# A nanobody against quercetin 2,3-dioxygenase

Let us begin with a tryptophan. Its broad ring sits on a strand of our target, quercetin 2,3-dioxygenase from Enterobacterales, in a site that mixes hydrophobic side chains with glutamines and arginines.

Here is the target: MRLRAAQLVLSPDAREGSLKVFQDMTLSRWALKKDEQSVYPIQAERRVWIQVVHGNVSINGHKAGSSDAFAIWDETALSIHADEDSEILLFDLPPV

And here is the starting nanobody: QVQLQESGGGLVQAGGSLRLSCAASGSTSGIYIMGWYRQAPGKQRELVAVISGDGTVEADSVKGRFTISRDNAKNTVYLQMDSLRPEDTAVYYCNAIVNRQYMKSYWGQGTQVTVSS

Computed backbone of the complex, before any changes:
């Protein structure tokens, strides 16, 4: 049963049924239907890496397709729009 | 600079097994995620598996058949590939995501896996 588009997969405290990692990071898997839009708030100074698994998305207006990736820093939120049915991995990483 | 060297590809019959290795060298501090991707002829590159810390994610198409693991002391990740099928034929690429001054990904040159029927 899927409760929302994003599924937390890895976290430092195993929350939401995710697997525990011994790093300050989370990994979530996002399944987005065409034209679905979502917002990911970025906690202070954290960085995000987005890996497109399949499909086509726009992240803060920048397009990416299958196998493309985005490195994001110095943002407070990500606007994620699916240009077609898409799957992405979102890595929330610490500041340096 | 991070350098990634894959090994372990080859020709195998359907139902067989292979183990791929990817050794990371150079400036390996700051590697957060390592993973395997594959690209079959005429297809786009697709995710196979990722590992961060002890956490792993395998793509649905390979779940239960492929297992990603790592040896932290050697900065090496492995892909154990069991119950291979002809559709698993592809070039397999290792990838590392580094979080330092910049976030960058690094790719290996790829290793060919061919599964004959």
């Amino acid at each position: 049963m899927r409760l929302r588009a994003a599924q937390l997969v890895l976290s430092p405290d195993a929350r939401e049924g995710s697997l525990k990692v011994f790093q300050d990071m989370t990994l979530s898997r996002w399944a987005l239907k065409k034209d679905e839009q979502s917002v990911y708030p970025i906690q202070a100074e954290r960085r995000v890496w987005i890996q497109v698994v399949h499909g086509n998305v726009s992240i803060n207006g920048h397009k990416a397709g299958s196998s493309d990736a985005f490195a994001i820093w110095d943002e407070t939120a990500l606007s994620i729009h699916a240009d077609e049915d898409s799957e992405i991995l979102l890595f929330d990483l610490p500041p340096v | 600079q991070v350098q990634l060297q894959e090994s372990g590809g080859g020709l195998v019959q359907a139902g067989g097994s292979l183990r791929l290795s990817c050794a990371a060298s150079g400036s390996t501090s700051g590697i957060y995620i390592m993973g395997w991707y594959r690209q079959a002829p005429g297809k786009q590159r697709e995710l196979v598996a990722v590992i961060s810390g002890d956490g792993t994610v395998e793509a649905d198409s390979v779940k239960g058949r492929f297992t990603i693991s790592r040896d932290n002391a050697k900065n090496t990740v492995y892909l154990q590939m069991d119950s291979l099928r002809p559709e698993d034929t592809a070039v397999y690429y290792c990838n590392a995501i580094v979080n330092r001054q910049y976030m960058k990904s690094y790719w290996g040159q790829g290793t060919q896996v061919t599964v004959s029927s």

Every structure is computed, and every change in binding reflects a model's judgment of the interface rather than a measurement. Each trial makes replacements in the binder and is compared with the running best.

## The CDR loops and the target's strands

We start with R100Y in CDR3, where the binder's arginine makes a backbone hydrogen bond to target R47. Under R100Y, predicted binding is worse. No reliable pose emerges, and the old contact doesn't explain the loss, since tyrosine has the same backbone.

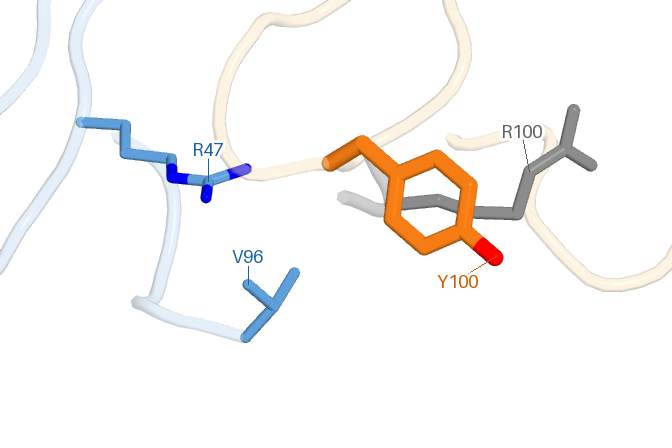
R100Y is overlaid near target R47 and V96, with the old side chain gray, the new one orange and target residues blue. Dashes in these pictures mark polar contacts in a single prediction; the text counts only contacts that most of the models share.

Next comes Y32L/S105F. The CDR1 tyrosine rests against target Q23, L93 and P94, and the CDR3 serine against our tryptophan, W49. The variant shows reduced binding in the prediction, and its placement is uncertain. A lost ring or added bulk could be responsible.

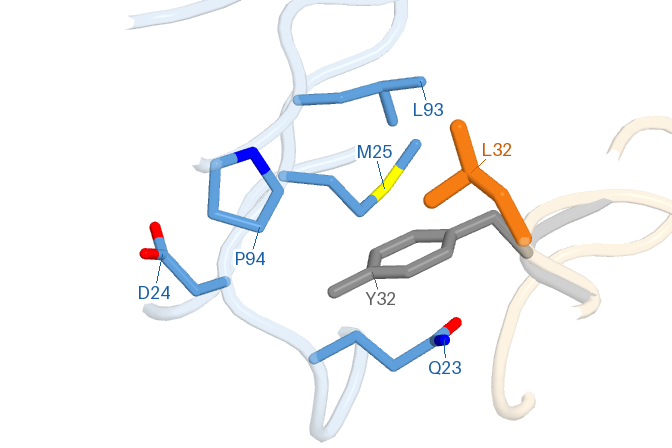
Y32L is overlaid near target Q23, L93 and P94.

Now take M103Y/S105D. The CDR3 methionine nestles among target R47, V48, W49, A71, I72 and W73, while the serine touches W49. This variant is expected to associate less readily than the running best. Without a dependable pose, we can only suspect that a rigid ring or a negative charge suits this patch poorly.

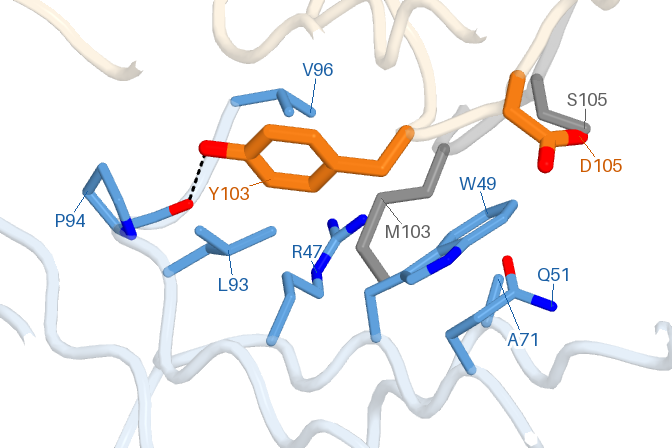
M103Y/S105D appears with target R47, W49 and A71.

Y32F/G55F/V57T reaches into CDR2. The tyrosine meets target Q23, L93 and P94, the glycine grazes L10 and V21, and the valine contacts V9. The model classes this variant as strongly affinity-lowering. Its pose is unresolved, and we cannot blame any single replacement.

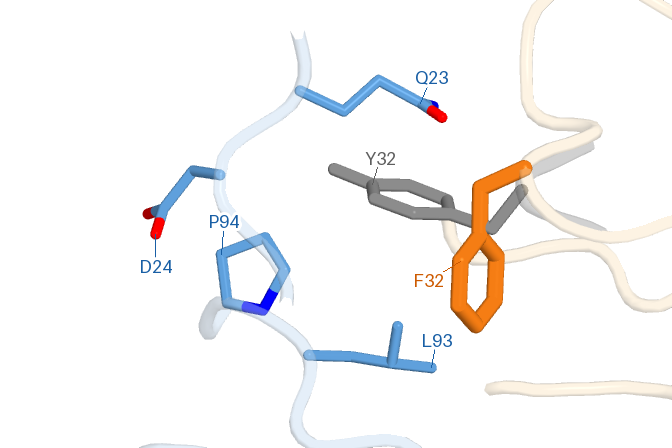
Y32F is overlaid near target Q23, L93 and P94.

S52D/I97R replaces a CDR2 serine that hydrogen-bonds to target Q23 and touches M25, and a CDR3 isoleucine lying against target W49. Under this pair, modelled binding is far worse, with no convincing pose. Burying either new charge might be costly.

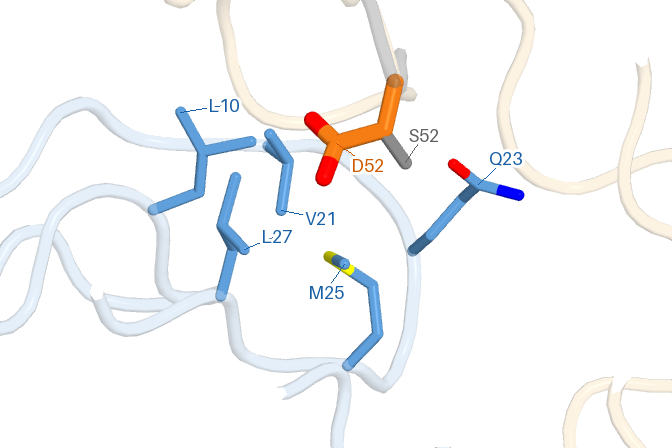
S52D is overlaid near target Q23 and M25.

K104E reverses the charge of a CDR3 residue that only brushes target W49. The variant shows greatly reduced predicted binding and cannot be placed reliably. So faint a contact doesn't explain this.

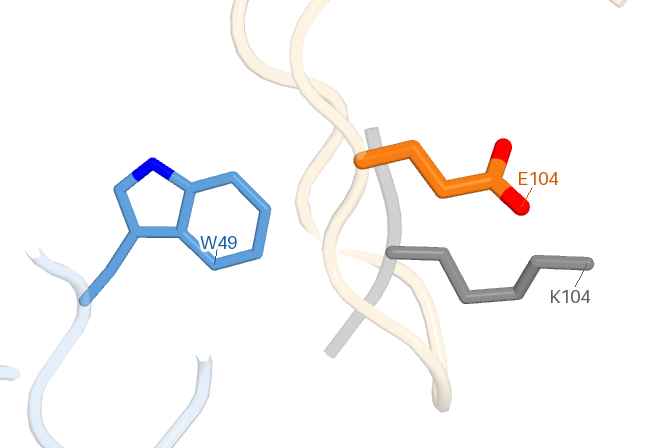
K104E appears beside target W49.

Consider N99S. This CDR3 asparagine hydrogen-bonds to target R47 and the backbone of P94, and leans on L93. The variant is predicted to associate far less readily than the running best. Its pose is uncertain, but serine is plausibly too short to bridge both partners.

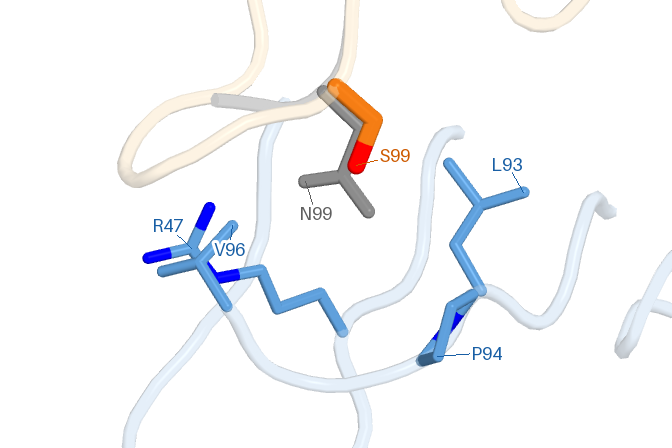
N99S is overlaid near target R47, L93 and P94.

## CDR1 and its neighbours

Still working from the starting design, we try Y32F/D54G/S105Q. The tyrosine contacts target Q23, L93 and P94, the CDR2 aspartate skims V21 and F22, and the serine meets W49. The prediction marks this variant as affinity-enhancing, and it becomes the running best.

Binder F32 now lies against target W49, F91 and L93. Binder G54 has no steady contact, and Q105 stays on the tryptophan. Binder L47 loses target L89, and binder S52 loses its bond to target Q23. Dropping the hydroxyl may let the ring settle among hydrophobic neighbours, but Y32F also appeared in a losing combination, so the credit stays with the set.

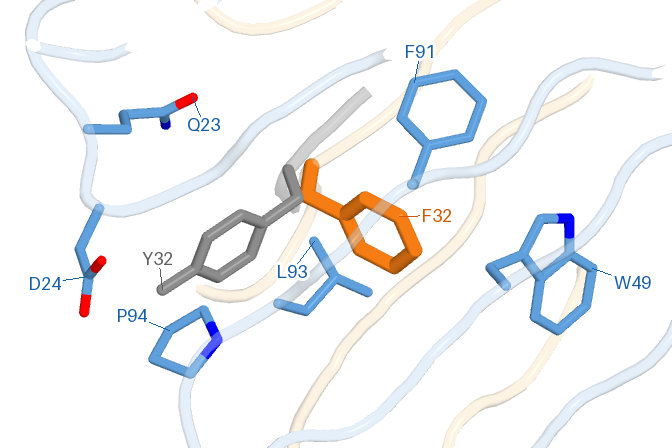
Y32F appears with target Q23, W49, F91 and L93.

M103Q changes just the methionine lodged among target R47, V48, W49, A71, I72 and W73. Under M103Q, computed binding is far worse, and no clear pose forms. Glutamine is similar in length, which suggests that this spot needs nonpolar character.

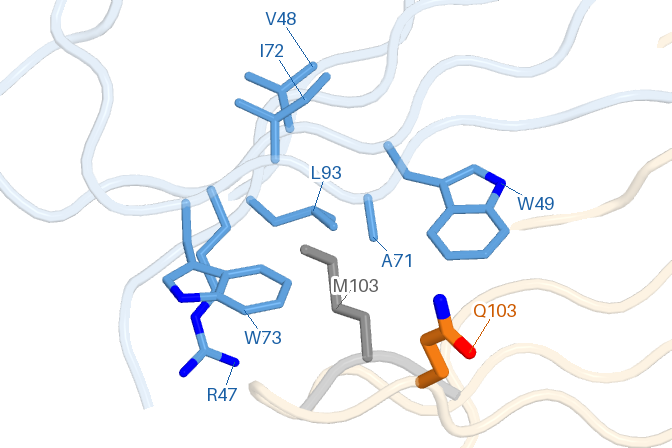
M103Q is overlaid near target W49, A71, I72 and W73.

Then we have V57I/N99L/Y102E. The valine now touches target L89, the asparagine bonds to R47 and the P94 backbone, and the CDR3 tyrosine grazes R47 and W73. The variant shows sharply reduced binding in the model, with no trustworthy pose. Leucine cannot make asparagine's side-chain hydrogen bonds, though the other replacements may also matter.

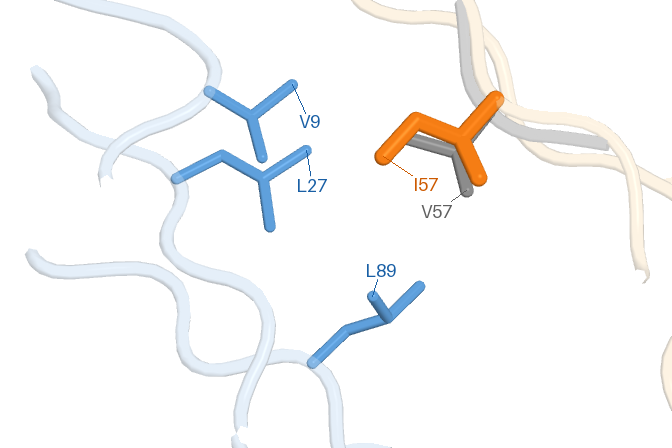
V57I is overlaid near target V9, L27 and L89.

F32L removes the ring that meets target W49, F91 and L93. This variant is expected to associate less readily than the running best. Leucine keeps only target L93, although binder L47 regains target L89 and binder V57 gains target L27. A broad aromatic face probably spans this patch better.

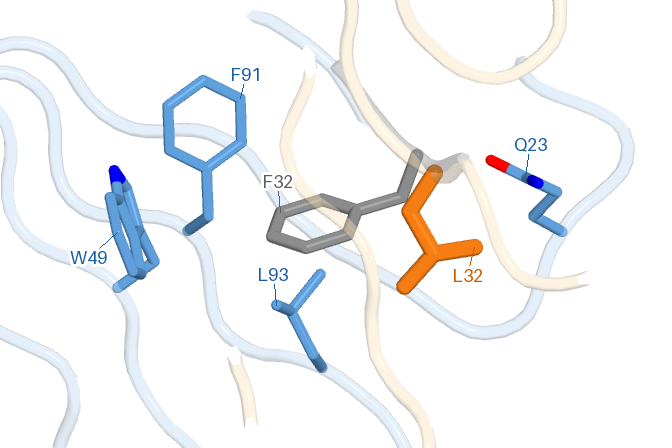
F32L appears with target W49, F91 and L93.

## The CDR2 and CDR3 flanks

Now consider G55F alone, at a glycine that just brushes target L10. The variant is computed to be affinity-enhancing, and we carry it forward. The new ring contacts target V9, L10 and L27, probably covering hydrophobic surface that glycine left open. Its earlier failure came with other replacements, so context seems to matter.

The framework adjusts too. Binder L47 trades target V53 for Q51 and S67, making a backbone hydrogen bond to the latter. Binder Y37 stops packing against target Q51, and binder D60 is no longer near the like charge of target E87.

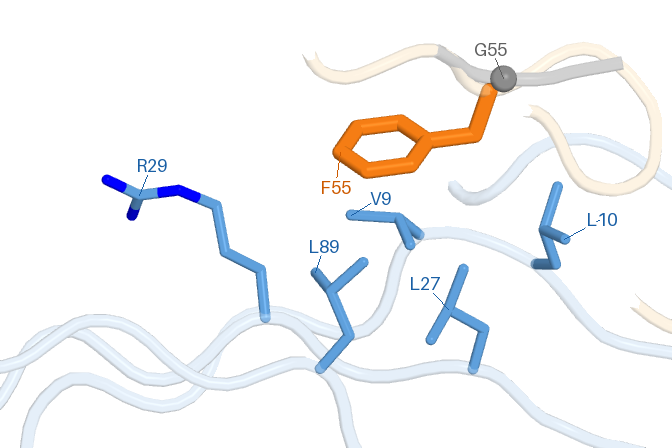
G55F appears with target V9, L10 and L27, with the old binder overlaid on the new pose.

R100F returns us to the arginine whose backbone bonds to target R47. Under R100F, predicted binding is far worse. There is no reliable pose, and the contacts offer no explanation.

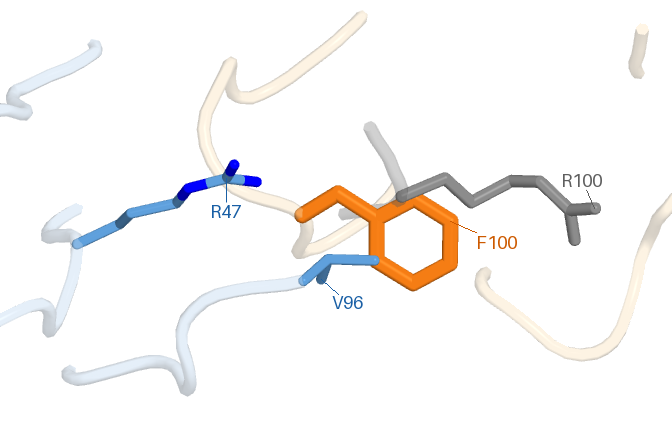
R100F is overlaid near target R47 and V96.

We also try R100Y on this background, where that same backbone bond is present. The variant shows greatly reduced modelled binding, again without a settled pose. Perhaps arginine supports the loop's shape or charge in a way that neither ring can.

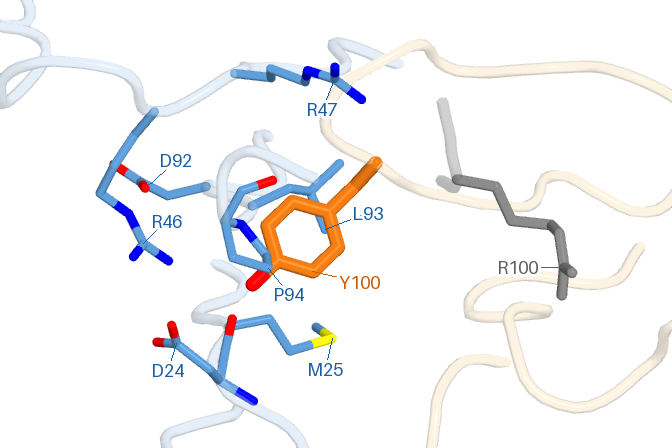
R100Y is overlaid near target R46, R47 and D92.

N99Q lengthens the side chain that bonds to target R47 and the P94 backbone and touches L93. The variant is predicted to associate far less readily than the running best. Its placement is unclear, but since the amide survives, exact reach appears to matter.

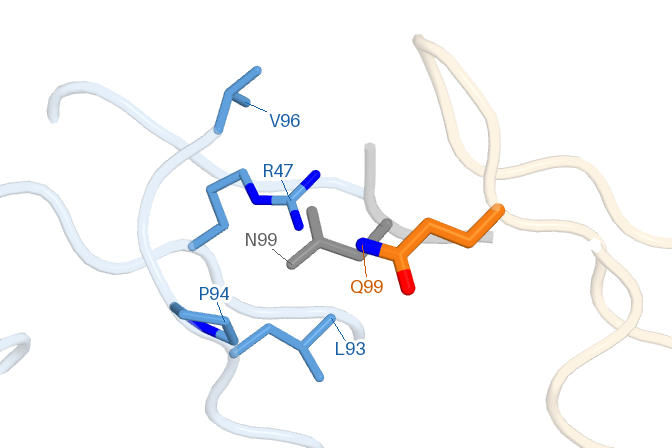
N99Q appears with target R47, L93 and P94.

## The hydrophobic face

F32S puts a small polar residue in place of the ring against target W49, F91 and L93. The model rates it as strongly affinity-lowering and finds no firm pose. Together with leucine's milder loss, this suggests a need for broad nonpolar coverage.

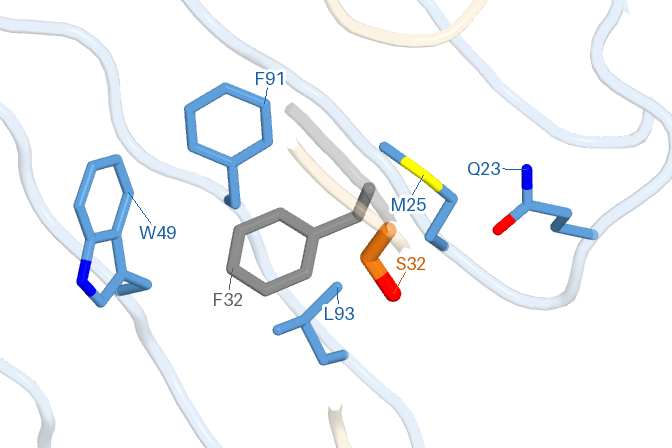
F32S appears with target W49, F91 and L93.

In V57Y/I97K, the old valine touches target V53 and L89, and the isoleucine touches W49. Under this pair, predicted binding is better, and we keep both. Binder Y57 retains target V53, and binder K97 retains target W49, perhaps through lysine's hydrocarbon stem or a cation–π attraction.

Elsewhere, binder I31 gains a backbone hydrogen bond to target Q23, and binder F55 reaches target L89. However, binder M103 loses target V48, and binder K63 approaches the like charge of target R29. We cannot separate the two replacements' contributions.

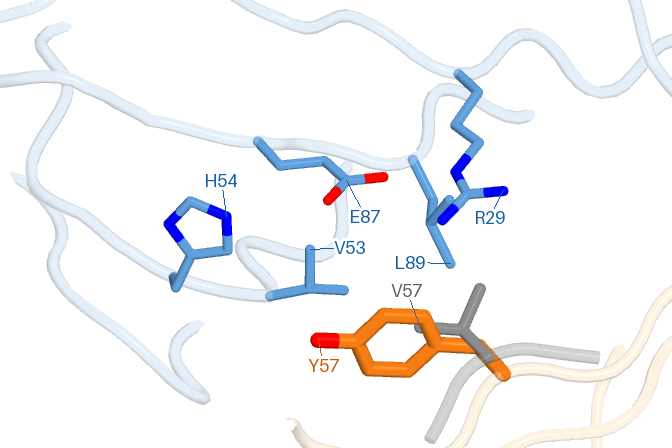
V57Y appears with target R29, V53 and L89.

## The whole interface

The overall best carries Y32F/D54G/G55F/V57Y/I97K/S105Q. Its interface is confidently modelled, and it is predicted to bind far better than the start.

Here is its sequence: QVQLQESGGGLVQAGGSLRLSCAASGSTSGIFIMGWYRQAPGKQRELVAVISGGFTYEADSVKGRFTISRDNAKNTVYLQMDSLRPEDTAVYYCNAKVNRQYMKQYWGQGTQVTVSS

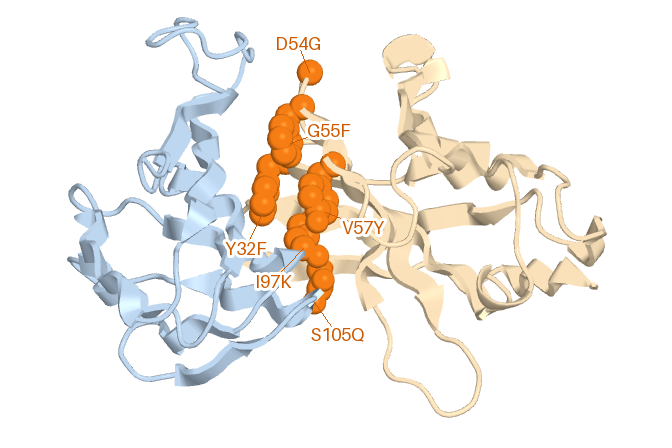
The final complex shows the target in pale blue and the binder in pale orange, with side chains that differ from the start as orange spheres.

So what does this target want? The predictions favor hydrophobic coverage: phenylalanine at binder position 32 against target M25, W49, F91 and L93, another at 55 against target V9, L10, L27 and L89, and methionine at 103 beside target W49 and W73. They also favor a precise polar anchor, with binder N99 bridging target R47 and P94 while the backbones of binder R100 and Q101 hold that same arginine. Binder G54, Y57, K97 and Q105 are supported only in combinations.

The predictions argue against shrinking binder F32, making position 103 polar, replacing N99, putting an aromatic ring at 100 or reversing the charge at 104. Those last two remind us that a side chain can matter even when it hardly meets the target.